The target was a TfoX/Sxy family protein from a Myxococcales bacterium.

Target sequence: MAYDEKLAARIRKLLSASQLLGAQQVEEKRVMGKLAFMVNGSMCCSVSEDSLLIRVHPEEREALLSQPHVSAMQMGKRTMRGFVRIAPPAYRSVAALRQWLERGINAGAK

Starting minibinder sequence: HMTREEAVEEIKNLFLEMYEKTKDIDEVGDQVLAMAYHALLGKDDEETLKAIEEGIEEGKKEVKQ

A model of the two together, with the target as the first chain:
């Protein structure tokens, strides 16, 4: 199993409450065995076995990286400034996960 | 299990699907890279990394015509 199915179910439930998060069109896409959630035509987040990739406004990135359990997305020399990777303690509560999903949706809306 | 050829094709198709919604080559490329790189954390297979880059480049080539 290539991604945390329980986390995916938590995300699916929160995104189905579109009135609260503004998620009008939600699609799930498999990416090399992981699960990405596309919201309103843009990538919102991606679920792996032990982490969650979240789209963020580049302006927020430095502040978010100062938090525990939040790390940069970097590939070779390329810095993915519009994304952060978060570990399970950062999204353990329903409230924390919801806030991260809201960031991902808002970042993709611009 | 995913073969190298399957990875290239999957990434190319993902790029093309996302491109149809936003038409932004650079933004789509960045999103696909981020998702694919996230999928590889803990499995830094150079062959698979090359396949991801190849799939994205093939997608970009196809939409630039």
């Amino acid at each position: 199993m290539a991604y945390d199915e329980k986390l995916a179910a938590r995300i699916r439930k929160l995104l189905s409450a579109s009135q609260l998060l503004g998620a009008q069109q939600v699609e799930e896409k498999r990416v090399m065995g992981k699960l990405a959630f596309m919201v309103n035509g843009s990538m919102c987040c991606s679920v792996s076995e032990d982490s969650l990739l979240i789209r963020v406004h580049p302006e927020e990135r430095e502040a978010l990286l100062s938090q525990p359990h939040v790390s940069a997305m970097q590939m070779g020399k390329r810095t993915m400034r519009g994304f952060v990777r978060i570990a399970p303690p950062a999204y353990r509560s329903v409230a924390a996960l919801r806030q991260w999903l809201e960031r991902g949706i808002n970042a993709g809306a611009k | 299990h995913m073969t190298r050829e399957e990875a290239v094709e999957e990434i190319k198709n993902l790029f093309l699907e996302m491109y149809e919604k936003t038409k932004d080559i650079d933004e789509v490329g960045d999103q696909v890279l981020a998702m694919a790189y996230h999928a590889l954390l803990g499995k830094d297979d150079e062959e698979t990394l090359k396949a991801i880059e190849e799939g994205i480049e093939e997608g970009k080539k196809e939409v630039k015509q």

All structures and outcomes described here were predicted computationally, and none has been tested by experiment.

## Round 1: Y37F

The swap Y37F, in helix 2 of the binder, left predicted affinity about the same. The tyrosine had packed against target M73, Q74 and M75 and formed a hydrogen bond to the Q74 backbone. Phenylalanine, which lacks the hydroxyl, lost that bond and lay against target M75, R78 and M80, so new packing may have offset the loss. The starting design remained the parent, the best design so far and the basis for the next swap.

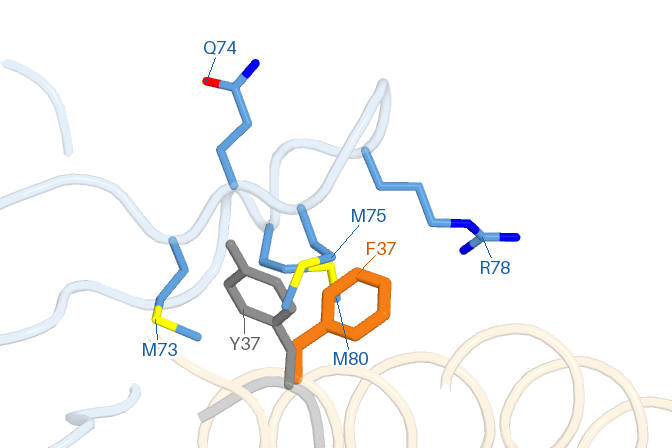
Binder swap Y37F near target M73, Q74, M75, R78 and M80, with the old side chain in gray, the new one in orange and target residues in blue. The close-ups each come from a single predicted structure, whose polar contacts are dashed; the text counts only contacts that most of the models share.

## Round 2: E17L

E17L, in helix 1, produced a predicted gain. The glutamate's salt bridge with target K29 gave way to leucine packing on the same lysine, whose long hydrocarbon stem can accept a nonpolar neighbour. Exposed salt bridges often contribute little, which may have made the exchange affordable. Binder H38, however, lost its contacts with target S46 and V47, so the contacts did not fully explain the gain. E17L was carried forward.

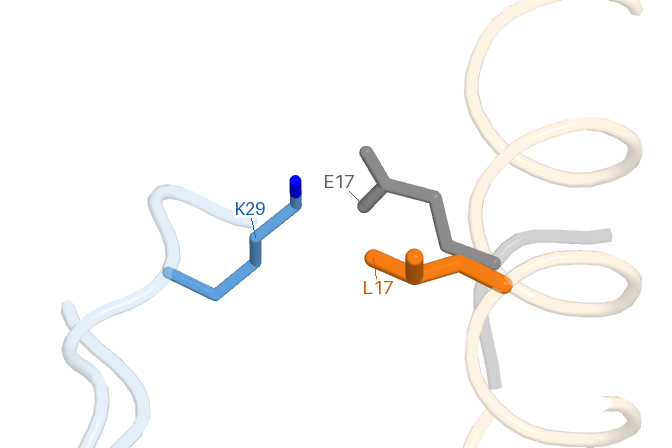
Binder swap E17L beside target K29.

## Round 3: L33F

With L33F in helix 2, predicted affinity was lower. Leucine had rested on target M75 and M80. Phenylalanine kept both and reached target R78, while binder L49 gained contact with target M75. Methionines are usually good partners for an aromatic ring, and these contacts offered no clear reason for the loss. The parent kept L33.

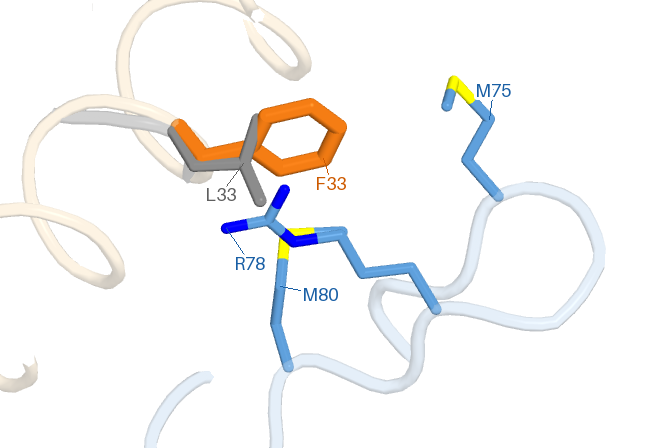
Binder swap L33F with target M75, R78 and M80.

## Round 4: G29A+L33F+L41R+K43F

The combination G29A+L33F+L41R+K43F caused a large predicted loss. Binder position 29 had no stable contact with the target before or after, and F33 touched target R78 and M80 but no longer M75. In the loop after helix 2, binder R41 still packed on target R85, now placing two positive charges together. K43F removed a similar pairing with target K34 but formed no lasting contact of its own. Repulsion at binder position 41 was a plausible contributor, as was L33F, already unfavourable alone, but the loss could not be apportioned. None of the swaps was kept.

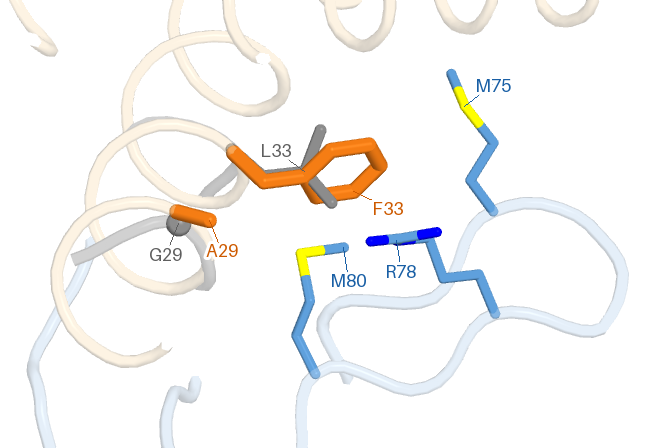
Binder swaps L33F and G29A, shown with target M75, R78 and M80.

## Round 5: L41E

Predicted affinity fell with the loop swap L41E. Leucine's packing on target R85 was replaced by a hydrogen bond to target S48, with the new carboxylate close to the negatively charged target D50. Binder H38 regained target S46 and V47 but lost R85. The hydrogen bond may have been too little to repay the charge repulsion and lost packing, and the parent was unchanged.

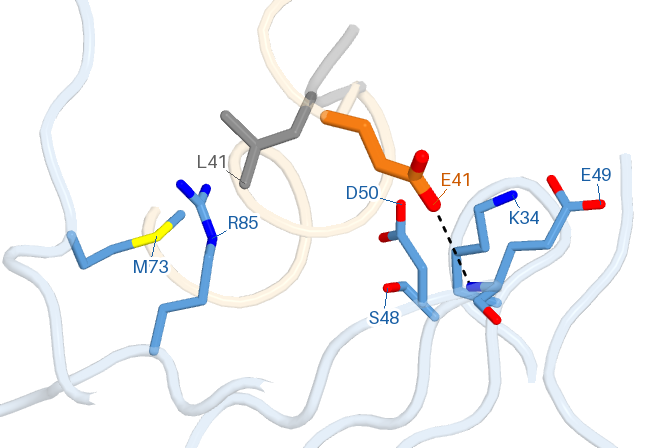
Binder swap L41E among target K34, S48, E49, D50, M73 and R85.

## Round 6: M35Y

M35Y, in helix 2, gave a predicted loss. Methionine had fitted against target V31 and M43. Tyrosine kept these, extended to target K34, A36 and S46, and hydrogen-bonded to the backbone of target V31, K34 and L35. Binder H38 and L40 also gained contacts. The richer network did not explain the result, although a rigid ring and its polar hydroxyl may have been costly to accommodate where flexible methionine had sat. M35 was retained.

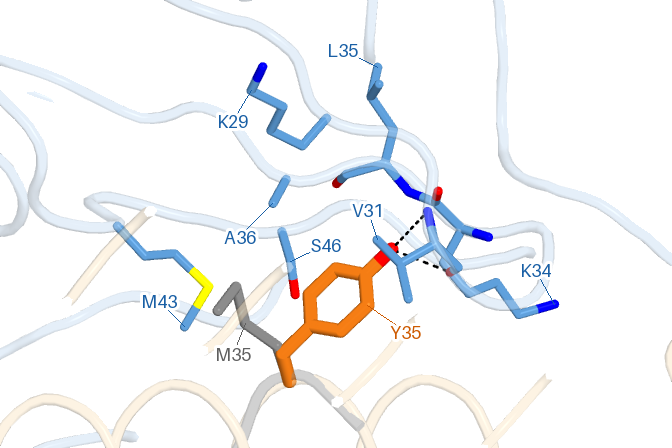
Binder swap M35Y with target K29, V31, K34, L35, A36, M43 and S46.

## Round 7: H38F

Predicted affinity was higher after H38F, in helix 2. Histidine had packed on target S48, L52, L53 and R85 and hydrogen-bonded to S51. Phenylalanine gave up that bond but kept all these neighbours and added target S46, V47 and M73. Next to it, binder A39 shifted its contact from target K34 to M32. Despite its serines, this site appeared to reward a larger nonpolar ring more than a hydrogen bond. The variant became the parent.

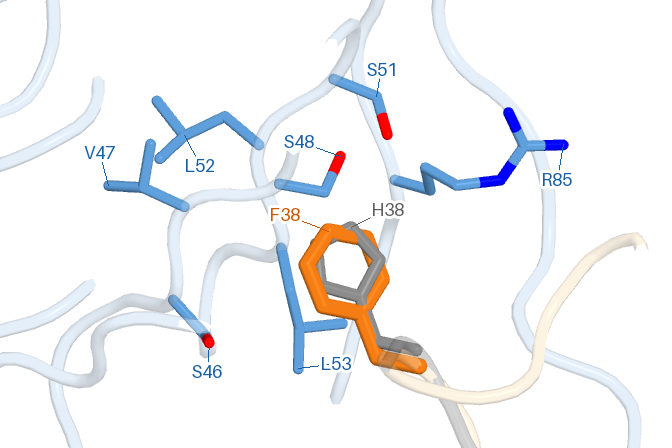
Binder swap H38F amid target S46, V47, S48, S51, L52, L53 and R85.

## Round 8: D30P

D30P led to a large predicted loss. Both aspartate and proline only grazed target F83. Elsewhere, binder Q31 stopped packing on target M43, while binder A39 regained target K34 and binder E53 formed a salt bridge with target R78. Proline lacks the backbone amide hydrogen that a helix relies on, so strain in helix 2, which carried most of the interface, was a likely cause. The swap was discarded.

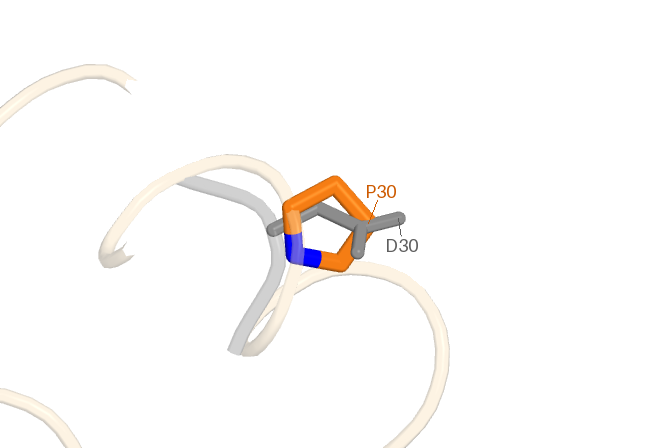
Binder swap D30P, with no target residue near enough to be drawn.

## Round 9: L41E

On the parent carrying F38, L41E made little difference to predicted affinity. The glutamate again gave up target R85 and lay near target D50, but this time it packed on target K34 and formed a salt bridge with it. Binder A39 also touched that lysine. A compensating positive partner may explain why the loss of round 5 did not recur. The parent kept L41.

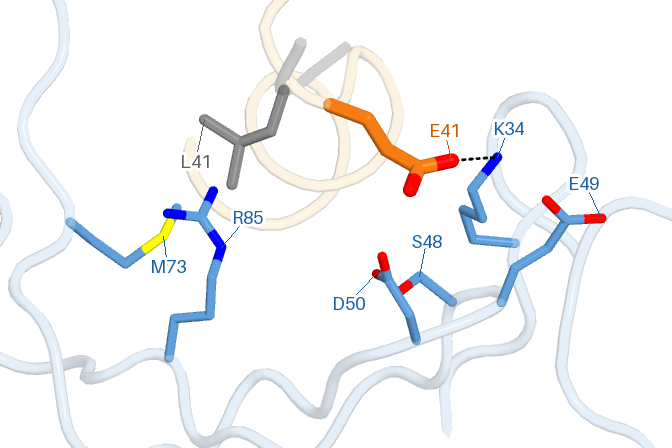
Binder swap L41E, drawn with target K34, S48, E49, D50, M73 and R85.

## Round 10: E10R+Q31E+F38L+A39F

Predicted affinity was far lower for E10R+Q31E+F38L+A39F. In the parent, binder E10 had hydrogen-bonded to the backbone of target M32, and binder Q31 to target R55 and the M43 backbone. Binder F38 had filled the site around target L53, and binder A39 had touched target M32. The variant could not be placed reliably on the target, so its contacts were unknown. A reversed charge, a lost hydrogen-bond donor, a missing ring or added bulk could each have contributed. The set was rejected.

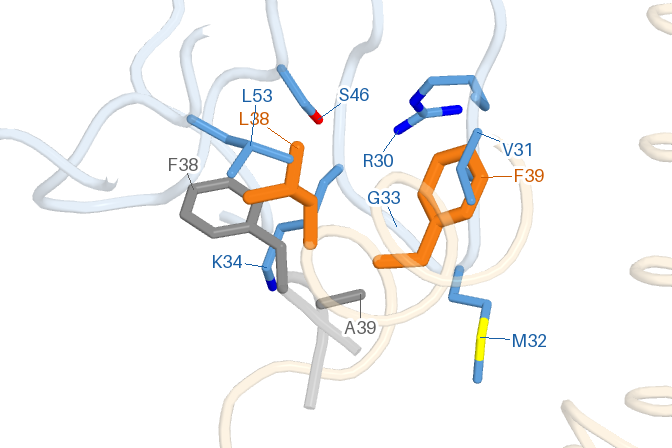
Binder swaps F38L and A39F, with the variant laid onto the parent's pose, near target R30, V31, M32, G33, K34, S46 and L53.

## Round 11: D45E

D45E was essentially neutral for predicted affinity. Neither acid at this binder loop position made a persistent contact with the target. Lengthening the side chain while keeping its charge presumably changed little at the interface, and the parent stayed as it was.

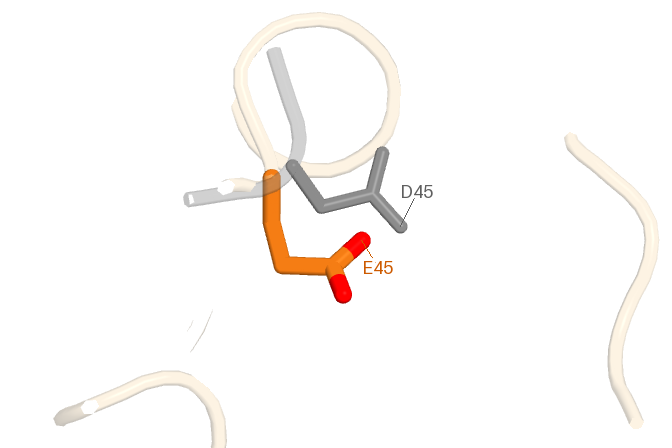
Binder swap D45E, with no target residue within drawing range.

## Round 12: L14H

A large predicted loss followed L14H, in helix 1. Leucine had packed on target V31, and histidine kept that contact while adding a hydrogen bond to the backbone of target R30. Binder K21 lost target G41 and binder Y37 lost target M80, although binder M35 and A39 gained contacts. Removing a polar ring from water to set it against valine probably cost more than the new bond returned. L14 was retained.

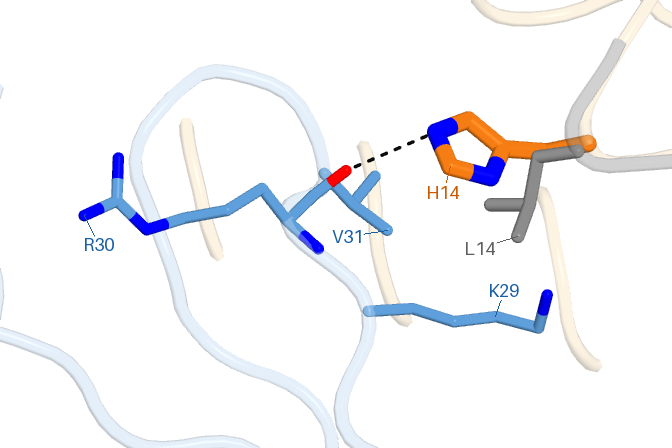
Binder swap L14H beside target K29, R30 and V31.

## Round 13: L17D

L17D raised predicted affinity. Packing on target K29 was replaced by a salt bridge to it, although the aspartate also lay near the like charge of target E27. Charge pairing alone could not account for the gain, because glutamate had made the same bridge and had been bettered by leucine. Leucine and aspartate are both shorter than glutamate, so this position may have suited a compact side chain, with a negative charge as a further benefit. D17 passed into the parent.

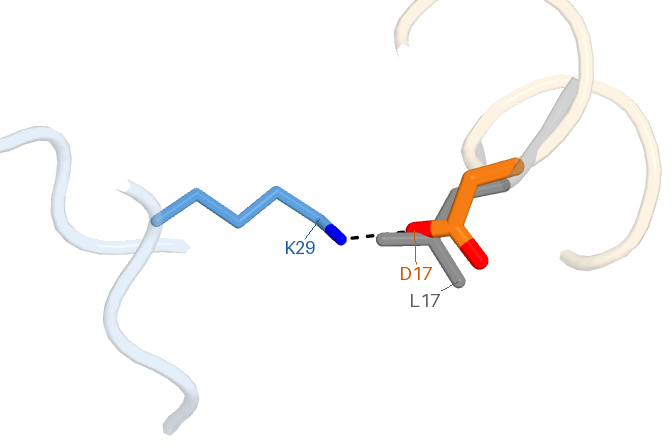
Binder swap L17D next to target K29.

## Round 14: L41E

Made on the parent carrying D17, L41E brought no appreciable change in predicted affinity. The glutamate exchanged leucine's contact with target R85 for packing on target K34 and S48 and a salt bridge to K34, still close to target D50. Binder Y37 lost target M73, and binder L40 lost target M32. Gains and costs seemed to cancel, and the swap was not adopted.

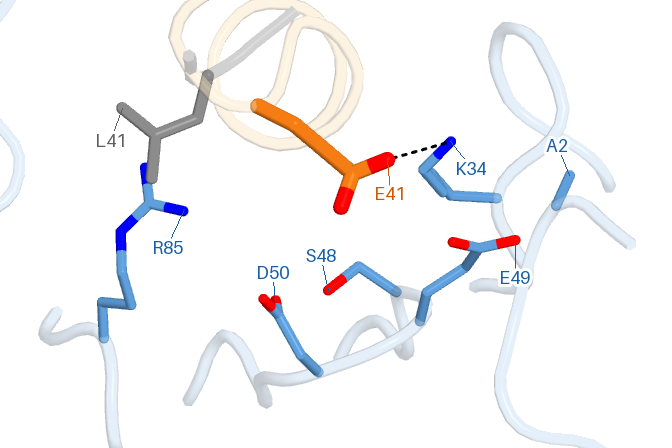
Binder swap L41E with target A2, K34, S48, E49, D50 and R85.

## Round 15: D17E+G29A+L33M+F38H

D17E+G29A+L33M+F38H lowered predicted affinity sharply. Binder E17 kept the salt bridge with target K29, binder A29 made no stable contact, and binder M33 touched target M75 and M80 but not R78, which leucine had reached in this parent. Binder H38 kept nearly all of phenylalanine's packing and hydrogen-bonded to target S51. Such modest contact changes did little to explain so large a loss. Returning a polar ring to binder position 38 was a plausible factor in light of round 7, but its share was not isolated. The parent stood.

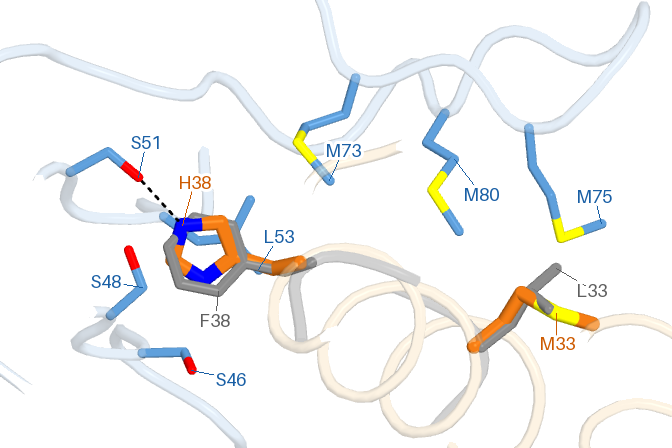
Binder swaps F38H and L33M with target S46, S48, S51, L53, M73, M75 and M80.

## Round 16: D30E+L33F+Y37G+F38H

For D30E+L33F+Y37G+F38H, all in helix 2, the result was a large predicted loss. Binder E30 reached target M80, and binder F33 kept leucine's partners. Glycine only brushed target M73 and M75, losing tyrosine's packing and backbone hydrogen bond. Binder H38 hydrogen-bonded to target S46 and S51 but lost V47, L52 and M73. Thinner packing at adjacent positions and glycine's tendency to weaken helices may both have mattered, though no single swap could be blamed. None was carried forward.

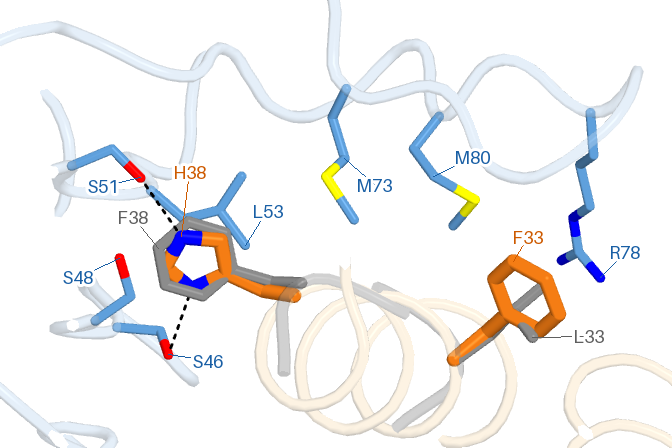
Binder swaps F38H and L33F with target S46, S48, S51, L53, M73, R78 and M80.

## Round 17: Y37L

Predicted affinity held roughly steady with Y37L. Tyrosine had covered target M73, Q74, M75 and M80 and bonded to the Q74 backbone, whereas leucine touched only target M75. Together with round 1, this suggested that neither the hydroxyl nor the ring was essential, since what all three side chains shared was nonpolar contact with that methionine. The parent kept Y37.

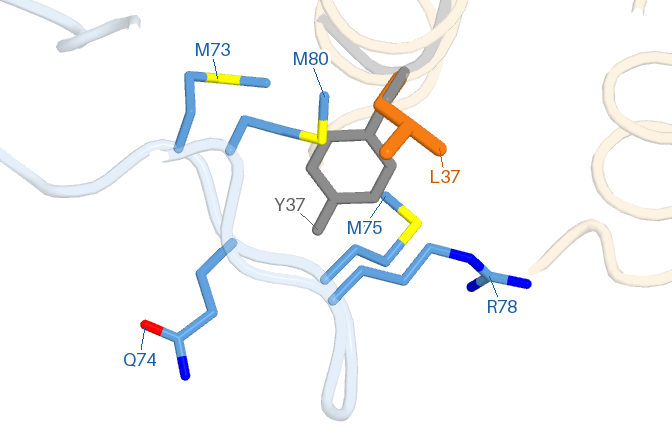
Binder swap Y37L near target M73, Q74, M75, R78 and M80.

## Round 18: E27D+L33F+L41E+T48A

E27D+L33F+L41E+T48A yielded a predicted gain. Binder D27 preserved the salt bridge to target R55 with a shorter side chain, and binder F33 kept target M75, R78 and M80. Binder E41 left target R85 for a salt bridge with target K34, despite the nearby target acids E49 and D50. In helix 3, T48A removed a marginal contact with target M32, which binder L40 also lost, while binder Q31 gained packing on target F83. Neither L33F nor L41E had helped alone on earlier parents, and the other swaps were never tried singly, so the gain could be assigned only to the set. All four were kept.

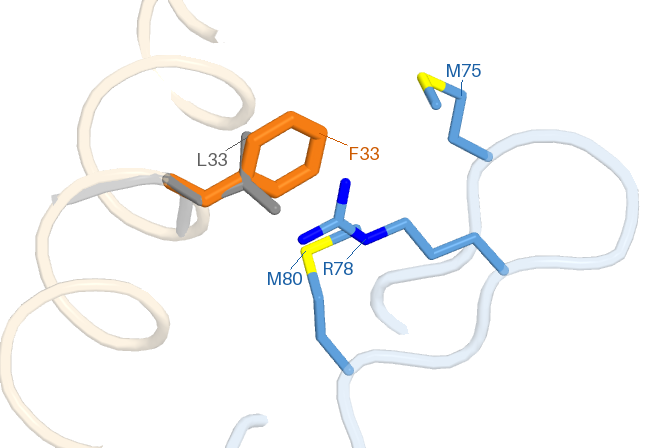
Binder swap L33F, drawn with target M75, R78 and M80.

## The resulting design and the target's preferences

The design from round 18 was the best overall, with a confidently modelled interface and far higher predicted affinity than the start. Its net changes were E17D+E27D+L33F+H38F+L41E+T48A.

Final minibinder sequence: HMTREEAVEEIKNLFLDMYEKTKDIDDVGDQVFAMAYFALEGKDDEEALKAIEEGIEEGKKEVKQ

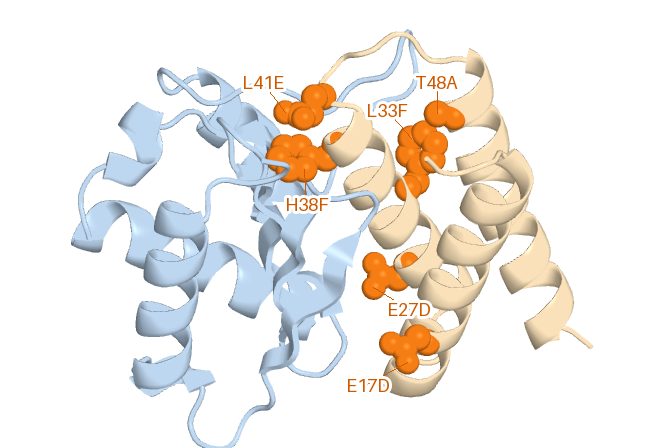
The whole final complex, with the target in pale blue, the binder in pale orange and the side chains that differ from the start as orange spheres.

The predictions favoured a largely nonpolar interface carried by an intact helix 2. On the binder, they preferred phenylalanine at position 38, in the site lined by target V47, L52, L53 and M73, along with flexible methionine at 35 and leucine at 14, both against target V31. Binder position 37 accepted tyrosine, phenylalanine or leucine against target M75. Position 33 supplied further nonpolar packing on target M75 and M80, although phenylalanine there was favoured only as part of one combination.

Around this core, the favoured design paired binder acids at 17, 27 and 41 with target K29, R55 and K34, respectively, and of these only aspartate at 17 gave a predicted gain on its own. It also retained the salt bridge from binder K21 to target E27 and the hydrogen bonds from binder E10 and Q31 to the target backbone, none of which was varied alone. The predictions disfavoured proline at binder position 30, histidine at 14 or 38, tyrosine at 35 and, less certainly, glycine at 37 or a positive charge at 41. At the nonpolar sites, they favoured a well-fitting hydrophobic side chain over a polar one that added hydrogen bonds.